# Design review: a minibinder against CsoR

The target was the copper-sensing transcriptional repressor CsoR from Cyanobacteriota.

Target sequence: MNGSNRLGKESLPISQQAEHSQHHDTEHEHTDHTHGTGEPAHPHVHSEESLRRIANRLSRIEGHVRGIKTMVQQNSPCPDVLLQIAAVRGALDKVARIVLDEHLTECIARAAHEGNIDVEIKELKAALDRFLP

Starting binder sequence: SEERRAAVRVFDMFISSKADAVADLLRLIGEKARAHRGDRRRSRALYRFADDIREIAARFFERVHREFREYLEEMDRRQ

A model of the two together, with the target as the first chain:
Amino acid sequence: MNGSNRLGKESLPISQQAEHSQHHDTEHEHTDHTHGTGEPAHPHVHSEESLRRIANRLSRIEGHVRGIKTMVQQNSPCPDVLLQIAAVRGALDKVARIVLDEHLTECIARAAHEGNIDVEIKELKAALDRFLP
Amino acid sequence: SEERRAAVRVFDMFISSKADAVADLLRLIGEKARAHRGDRRRSRALYRFADDIREIAARFFERVHREFREYLEEMDRRQ
């Protein structure tokens, strides 16, 4: 529907927005047509498998955080709660590393196609600065 | 004390997680640089990137170690 219907054309559909969001256009991840995004001038930055990995890890982190909430409600010792918080942060770091690895791989692929890897590396250094604040 | 030991363990987990991520990223960059050895511009840029990552990581680890040491010293003063 919308997304950017064929606007193949002029100005950018409204995209998305998103500062630090990506566009949303895939209207169906219906199983039978992976070409559901056929109107698709929007190539995904992440593969479908990568998105599933990220989502699955985030789901486990969600459950882990819920467990920490329960520990706090049960007045668990502060050191035990802190240890669980540290584990959640480590799990989040692994998710961020998956995102970074994909971004680097895509930067290199674009540089191989376009021949200007320096611009792509600059973008990744900015992302790394956010990962190591 | 038990609180101090927990703080050290939490910090060690934090550092290990970040160090592992940096090491894995450097390994990936090295693999890509070797795969593109015949393309001097790309290979050179990738090696420079790895050097930049090492510098960024070194500043980060030095800073967080310093901050944690200060935290422990303050904790010790309060006992």

All structures and binding outcomes here were predicted computationally, and none was measured in an assay.

## The middle stretches of both binder helices

The first mutant carried p.Asp24Tyr in binder helix 1. The starting design, which served as the initial template, could not be placed reliably on CsoR, so none of its residues had assignable contacts. On the matter of this substitution, predicted binding was essentially unaffected, and the template was kept. Tyr24 lay against target Arg97 and hydrogen-bonded to target Asp101, without evident benefit.

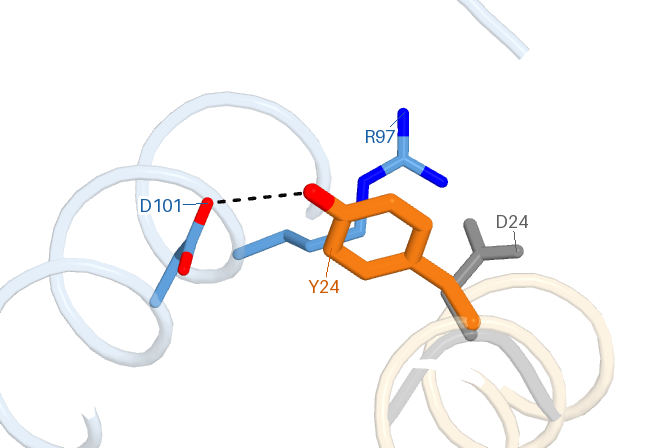
The p.Asp24Tyr site with target Arg97 and Asp101, showing the old side chain in gray, the new in orange and target residues in blue. Throughout, dashed lines are the polar contacts of just the one model drawn; the text counts only contacts that most of the models share.

In helix 2, p.Phe60Ile exchanged an aromatic ring for a branched aliphatic group. The model suggested that this hindered recognition of the target. The binder's position stayed uncertain, so no contacts explained the loss.

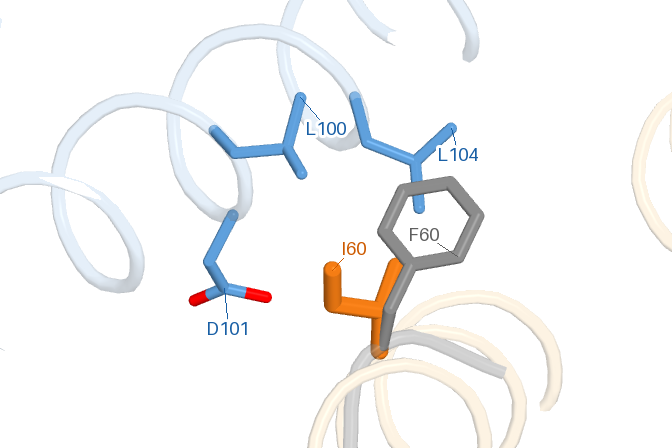
The p.Phe60Ile site with target Leu100, Asp101 and Leu104, the old binder overlaid on the new pose.

Nearby, p.Ala57Val enlarged a small nonpolar side chain. Its predicted binding outlook was neutral, and it was not retained. Val57 only grazed target Leu132, probably too lightly to matter.

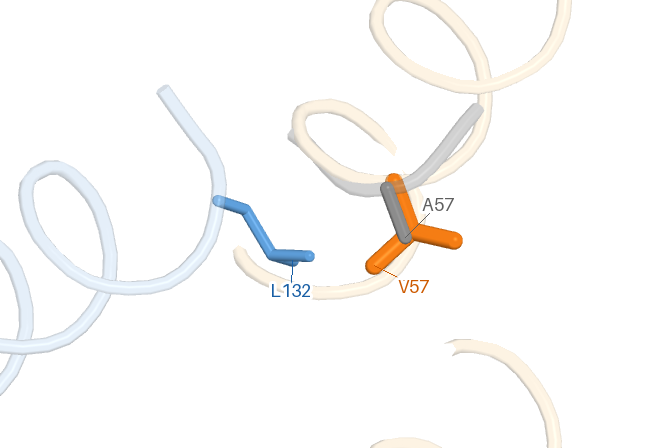
The p.Ala57Val site with target Leu132, the old binder overlaid on the new pose.

The substitution p.Phe60Val put a short, branched side chain in place of the ring. The change seemed to hurt in the prediction. No dependable pose emerged, but the two results at this position hinted that it preferred phenylalanine's size or its better fit to a helix.

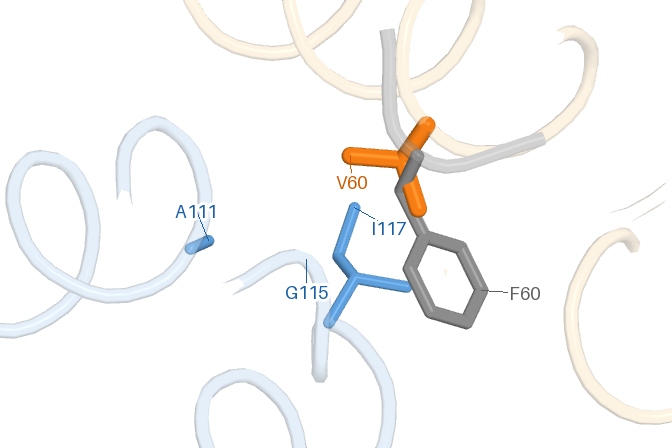
The p.Phe60Val site with target Ala111, Gly115 and Ile117, the old binder overlaid on the new pose.

One turn earlier, p.Ile56Asn replaced a hydrophobic group with a polar amide. For this mutant, computed binding was lower. Its placement was unresolved, leaving the loss of nonpolar surface as only a possible cause.

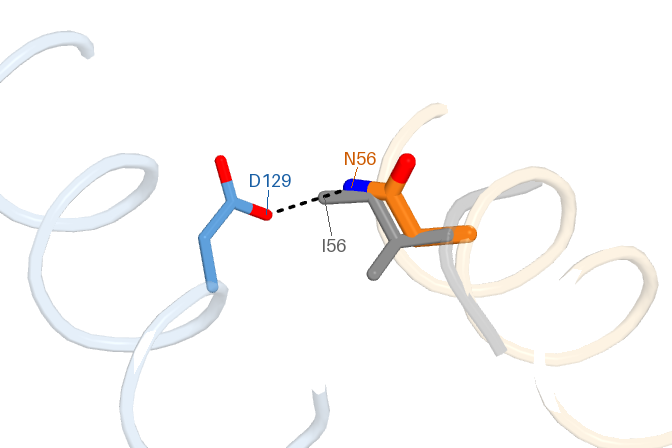
The p.Ile56Asn site with target Asp129, the old binder overlaid on the new pose.

Back in helix 1, p.Leu25Lys introduced a positive charge at a nonpolar position. Here, predicted binding suffered. The model again settled on no arrangement from which to read a reason.

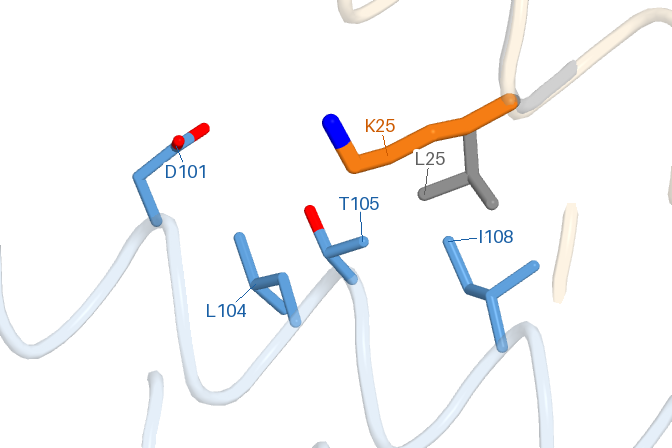
The p.Leu25Lys site with target Asp101, Leu104, Thr105 and Ile108, the old binder overlaid on the new pose.

The substitution p.Lys18Arg kept a positive charge but spread it over a broader group. The model suggested that it impaired recognition. With the pose still in doubt, the result implied only that charge was not all that mattered there.

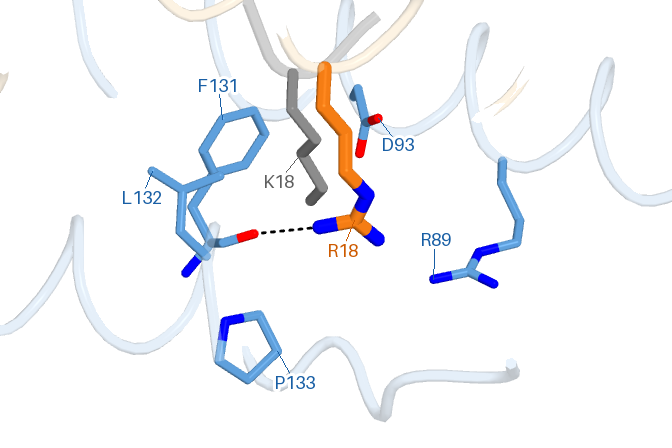
The p.Lys18Arg site with target Arg89, Asp93, Phe131, Leu132 and Pro133.

Next, p.Asp24Gly removed the acidic side chain altogether. The predicted binding outlook was strongly positive, and this mutant became the template. The backbone of Gly24 hydrogen-bonded to target Arg97. Since tyrosine had also removed the charge without helping, the likelier explanation was size: glycine may have let helix 1 approach the target helix closely.

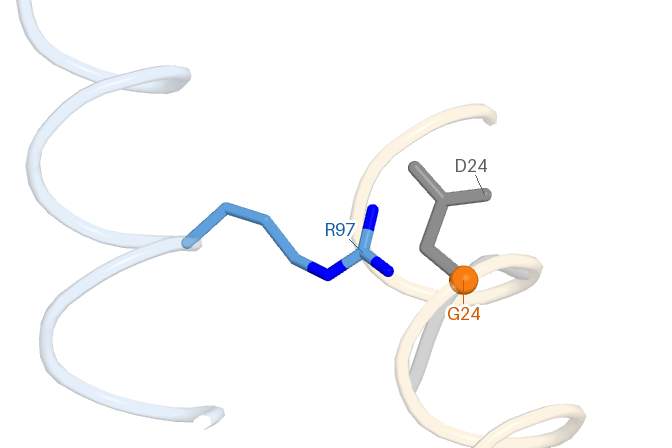
The p.Asp24Gly site with target Arg97.

On this template, p.Leu25Tyr replaced a leucine that lightly brushed target Arg97, Asp101, Leu104 and Leu128. The change seemed to hurt modelled binding badly. The binder no longer had a reliable placement, perhaps because the larger ring could not be accommodated in these surroundings.

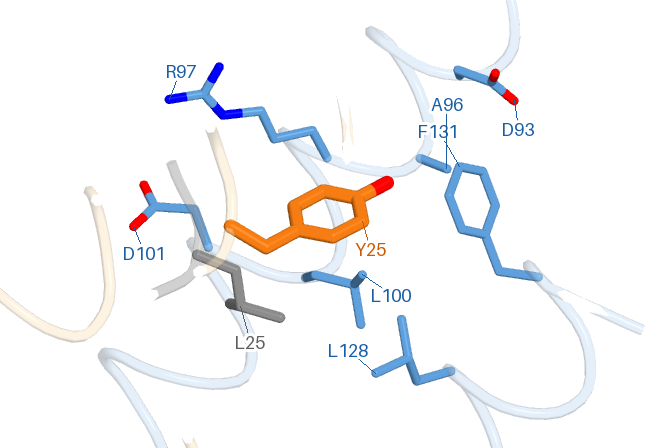
The p.Leu25Tyr site with target Asp93, Ala96, Arg97, Leu100, Asp101, Leu128 and Phe131.

In helix 2, p.Ile53Val shortened a side chain that rested on target Leu128. For this substitution, predicted binding was higher, and it joined Gly24 in the template. Val53 still met Leu128, while binder Ile29 lost its contact with target Leu104. The contacts did not explain the gain, although a small repacking of the helices was plausible.

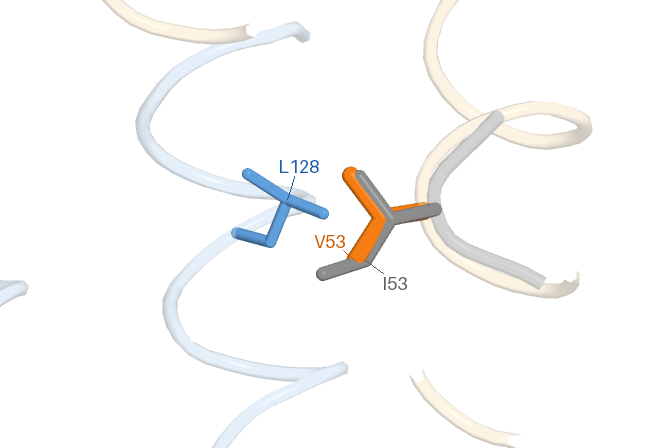
The p.Ile53Val site with target Leu128.

## Helix 1 along the target's Ala86 to Ile108 stretch

A double mutant combined p.Gly24Trp with p.Lys32Asn. In the template, Gly24 just reached target Arg97, and Lys32 lay against target Ile108. With this pair, predicted binding suffered severely. Trp24 pressed against target Arg97 and Asp101, and Asn32 kept the Ile108 contact. A bulky indole holding the helices apart would fit the earlier results at position 24, but neither substitution was tested alone.

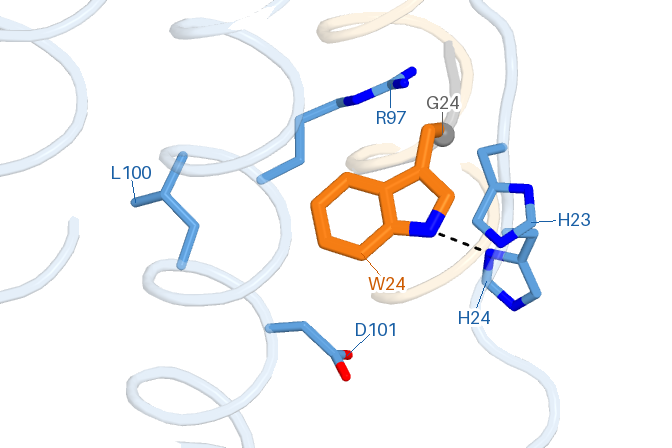
The p.Gly24Trp site with target His23, His24, Arg97, Leu100 and Asp101, the old binder overlaid on the new pose.

The substitution p.Ser17Gln lengthened a side chain that hydrogen-bonded to target Asp93. The model suggested that this hindered recognition. Gln17 bonded instead to the backbone of target Ala86 and sat against target Gly90. Binder Val10, Met13 and Lys18 lost their respective contacts with target Ala86, Leu83 and Leu132, suggesting that the longer residue had shifted this end of the helix.

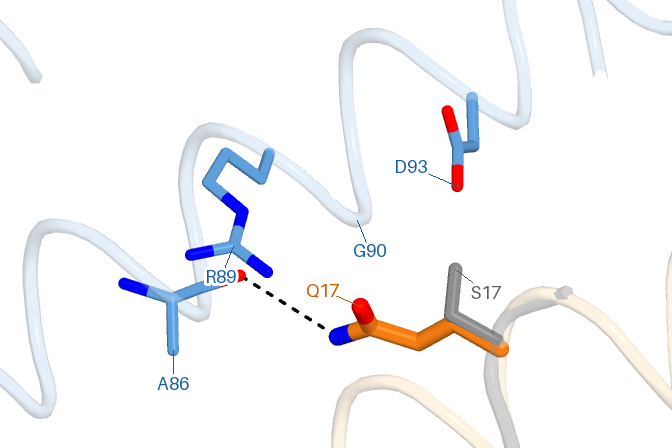
The p.Ser17Gln site with target Ala86, Arg89, Gly90 and Asp93, the old binder overlaid on the new pose.

A turn further on, p.Ala21Tyr replaced a methyl group that nestled against target Phe131. The computed binding outlook was strongly negative. Tyr21 reached target Arg97, Leu100 and Phe131, and binder Leu25 gained packing against target Leu128, but binder Met13 and Val22 parted from target Leu83 and Leu132, respectively. The ring probably acted as a wedge, adding local contacts at the expense of the overall fit.

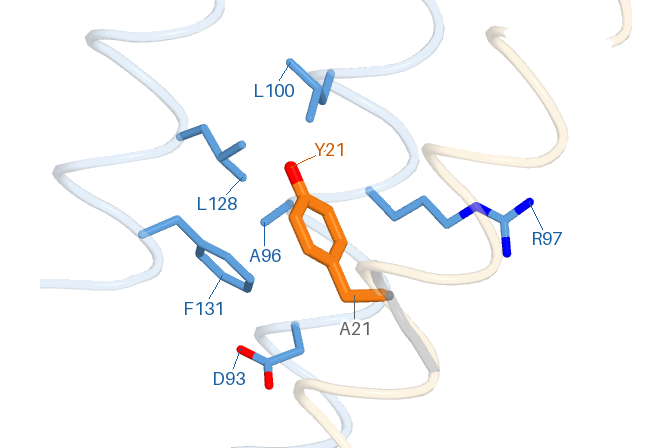
The p.Ala21Tyr site with target Asp93, Ala96, Arg97, Leu100, Leu128 and Phe131.

## Helix 2 beside target Lys125 and Leu128

The substitution p.Ile56Arg placed a charge where isoleucine had leaned on target Leu128. The change seemed to hurt predicted binding. Arg56 kept that contact and formed a salt bridge with target Asp129. Elsewhere, binder Val10 replaced Met13 against target Leu83, and binder Lys18 lost target Leu132. Together with the asparagine result, this suggested that a hydrophobic residue suited position 56 better than a polar one, even one with an ionic partner.

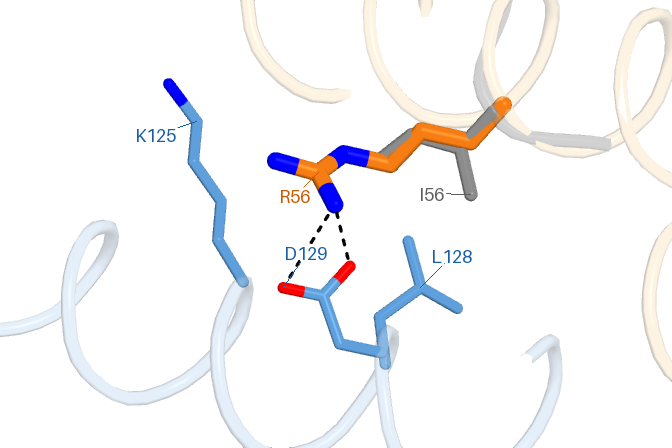
The p.Ile56Arg site with target Lys125, Leu128 and Asp129, the old binder overlaid on the new pose.

With p.Asp52Trp, an indole replaced an aspartate that both contacted target Lys125 and formed a salt bridge with it. For this mutant, modelled binding was about steady, and the template stood. Trp52 covered target Lys125 and Leu128, and binder Phe49 took over from Val53 against Leu128. Binder Phe14 and Lys18 lost target Arg89 and Leu132, respectively. The new packing may have roughly offset these losses and the missing salt bridge.

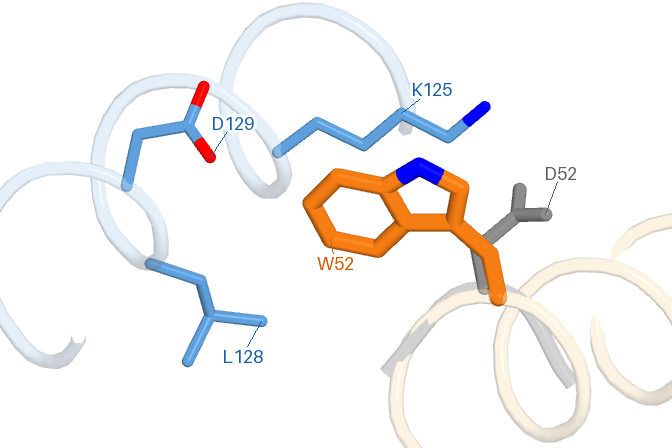
The p.Asp52Trp site with target Lys125, Leu128 and Asp129.

## Position 25 and the target's central leucines

The substitution p.Leu25Tyr was made again, now on the template carrying both Gly24 and Val53. Leu25 still made only glancing contact with target Arg97, Asp101, Leu104 and Leu128. This time predicted binding improved, and Tyr25 was carried forward. Its ring settled against target Leu100 and Leu104, apparently covering a hydrophobic patch that leucine had underfilled. Only p.Ile53Val separated this mutant from the earlier Tyr25 mutant, so the shorter valine may have made room for the ring.

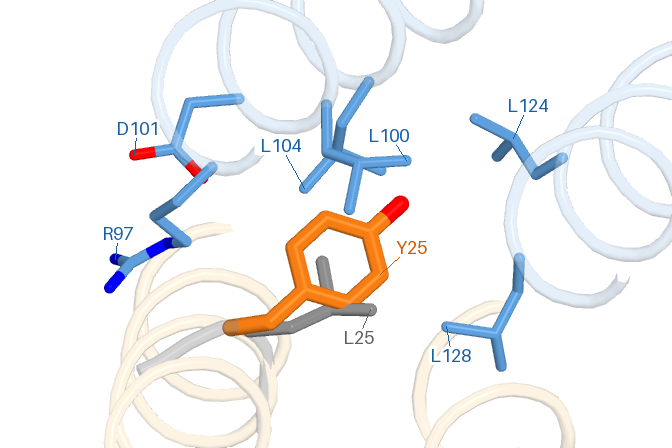
The p.Leu25Tyr site with target Arg97, Leu100, Asp101, Leu104, Leu124 and Leu128.

Then p.Tyr25Lys exchanged the ring lying on target Leu100 and Leu104 for a flexible, charged chain. The model suggested that this greatly hindered recognition. The complex lost its well-defined pose. Lysine had now fared poorly here in two backgrounds, plausibly because burying a charge against leucines is costly.

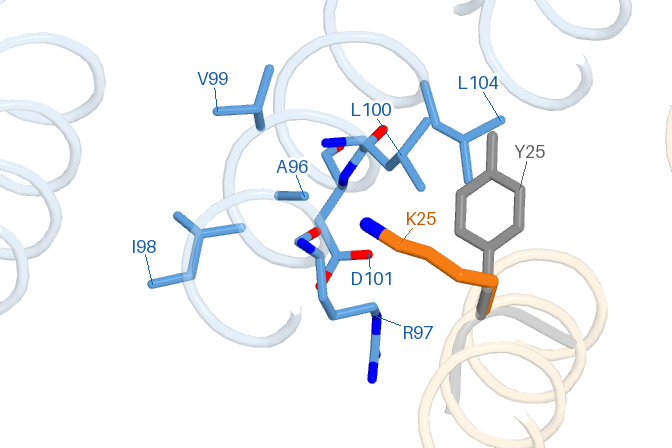
The p.Tyr25Lys site with target residues including Arg97, Leu100, Asp101 and Leu104, the mutant overlaid on the earlier design's pose.

## The flanks of the helix 2 interface

Another double mutant paired p.Arg42Met with p.Val64Lys. Arg42 had rested against target Ala112 and Ile117, whereas Val64 had no consistent target contact. The predicted binding outlook was positive, and both substitutions were kept. Met42 retained arginine's partners and added target Ile108 and Ala111, while Lys64 merely skimmed target Pro133. Methionine's match to this nonpolar patch was a reasonable explanation, but the two contributions were not separated.

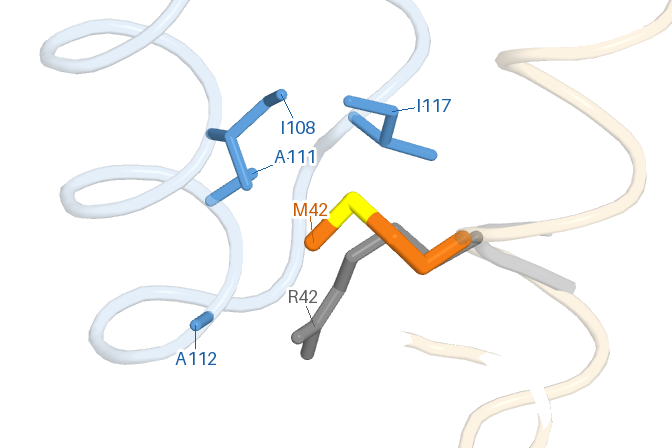
The p.Arg42Met site with target Ile108, Ala111, Ala112 and Ile117.

## The interface as a whole

The best design carried p.Asp24Gly, p.Leu25Tyr, p.Arg42Met, p.Ile53Val and p.Val64Lys. It ranked far above the start in predicted binding, and its interface was modelled with confidence.

Final binder sequence: SEERRAAVRVFDMFISSKADAVAGYLRLIGEKARAHRGDRRMSRALYRFADDVREIAARFFERKHREFREYLEEMDRRQ

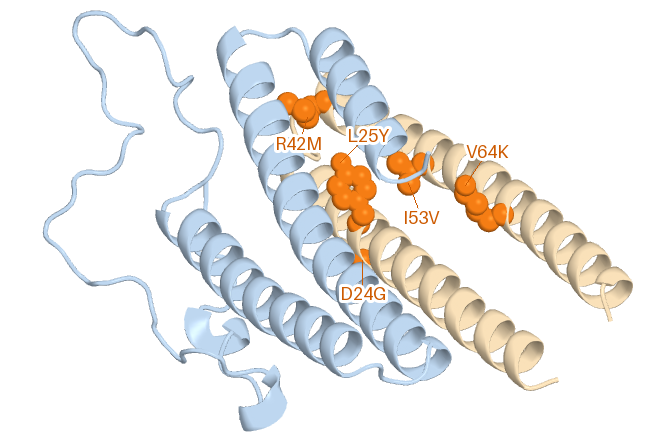
The whole final complex, with the target in pale blue, the binder in pale orange and side chains that differ from the start as orange spheres.

Along binder helix 1, the predictions favored small residues: Ser17 hydrogen-bonding to target Asp93, Ala21 against target Phe131, and Gly24 beside target Arg97. Binder Lys18, preferred over arginine in the starting background, ultimately formed a salt bridge with target Asp93 and a hydrogen bond to the backbone of target Phe131.

Around these, the predictions favored hydrophobic coverage. Binder Tyr25 lay on target Leu100 and Leu104, Val53 and Ile56 on target Leu128, and Phe60 on the target's terminal Leu132 and Pro133. Binder Met42, tested only alongside Lys64, covered the patch around target Ile108 and Ile117. Binder Leu28 and Phe49 also packed into the interface but were never varied, and position 52 accepted either aspartate or tryptophan.

The predictions argued against bulky residues at binder positions 17, 21 and probably 24, lysine at 25, polar or charged residues at 56, and smaller branched residues at 60. They favored tyrosine at 25 only when position 53 held valine in place of isoleucine, so those two residues are best carried together.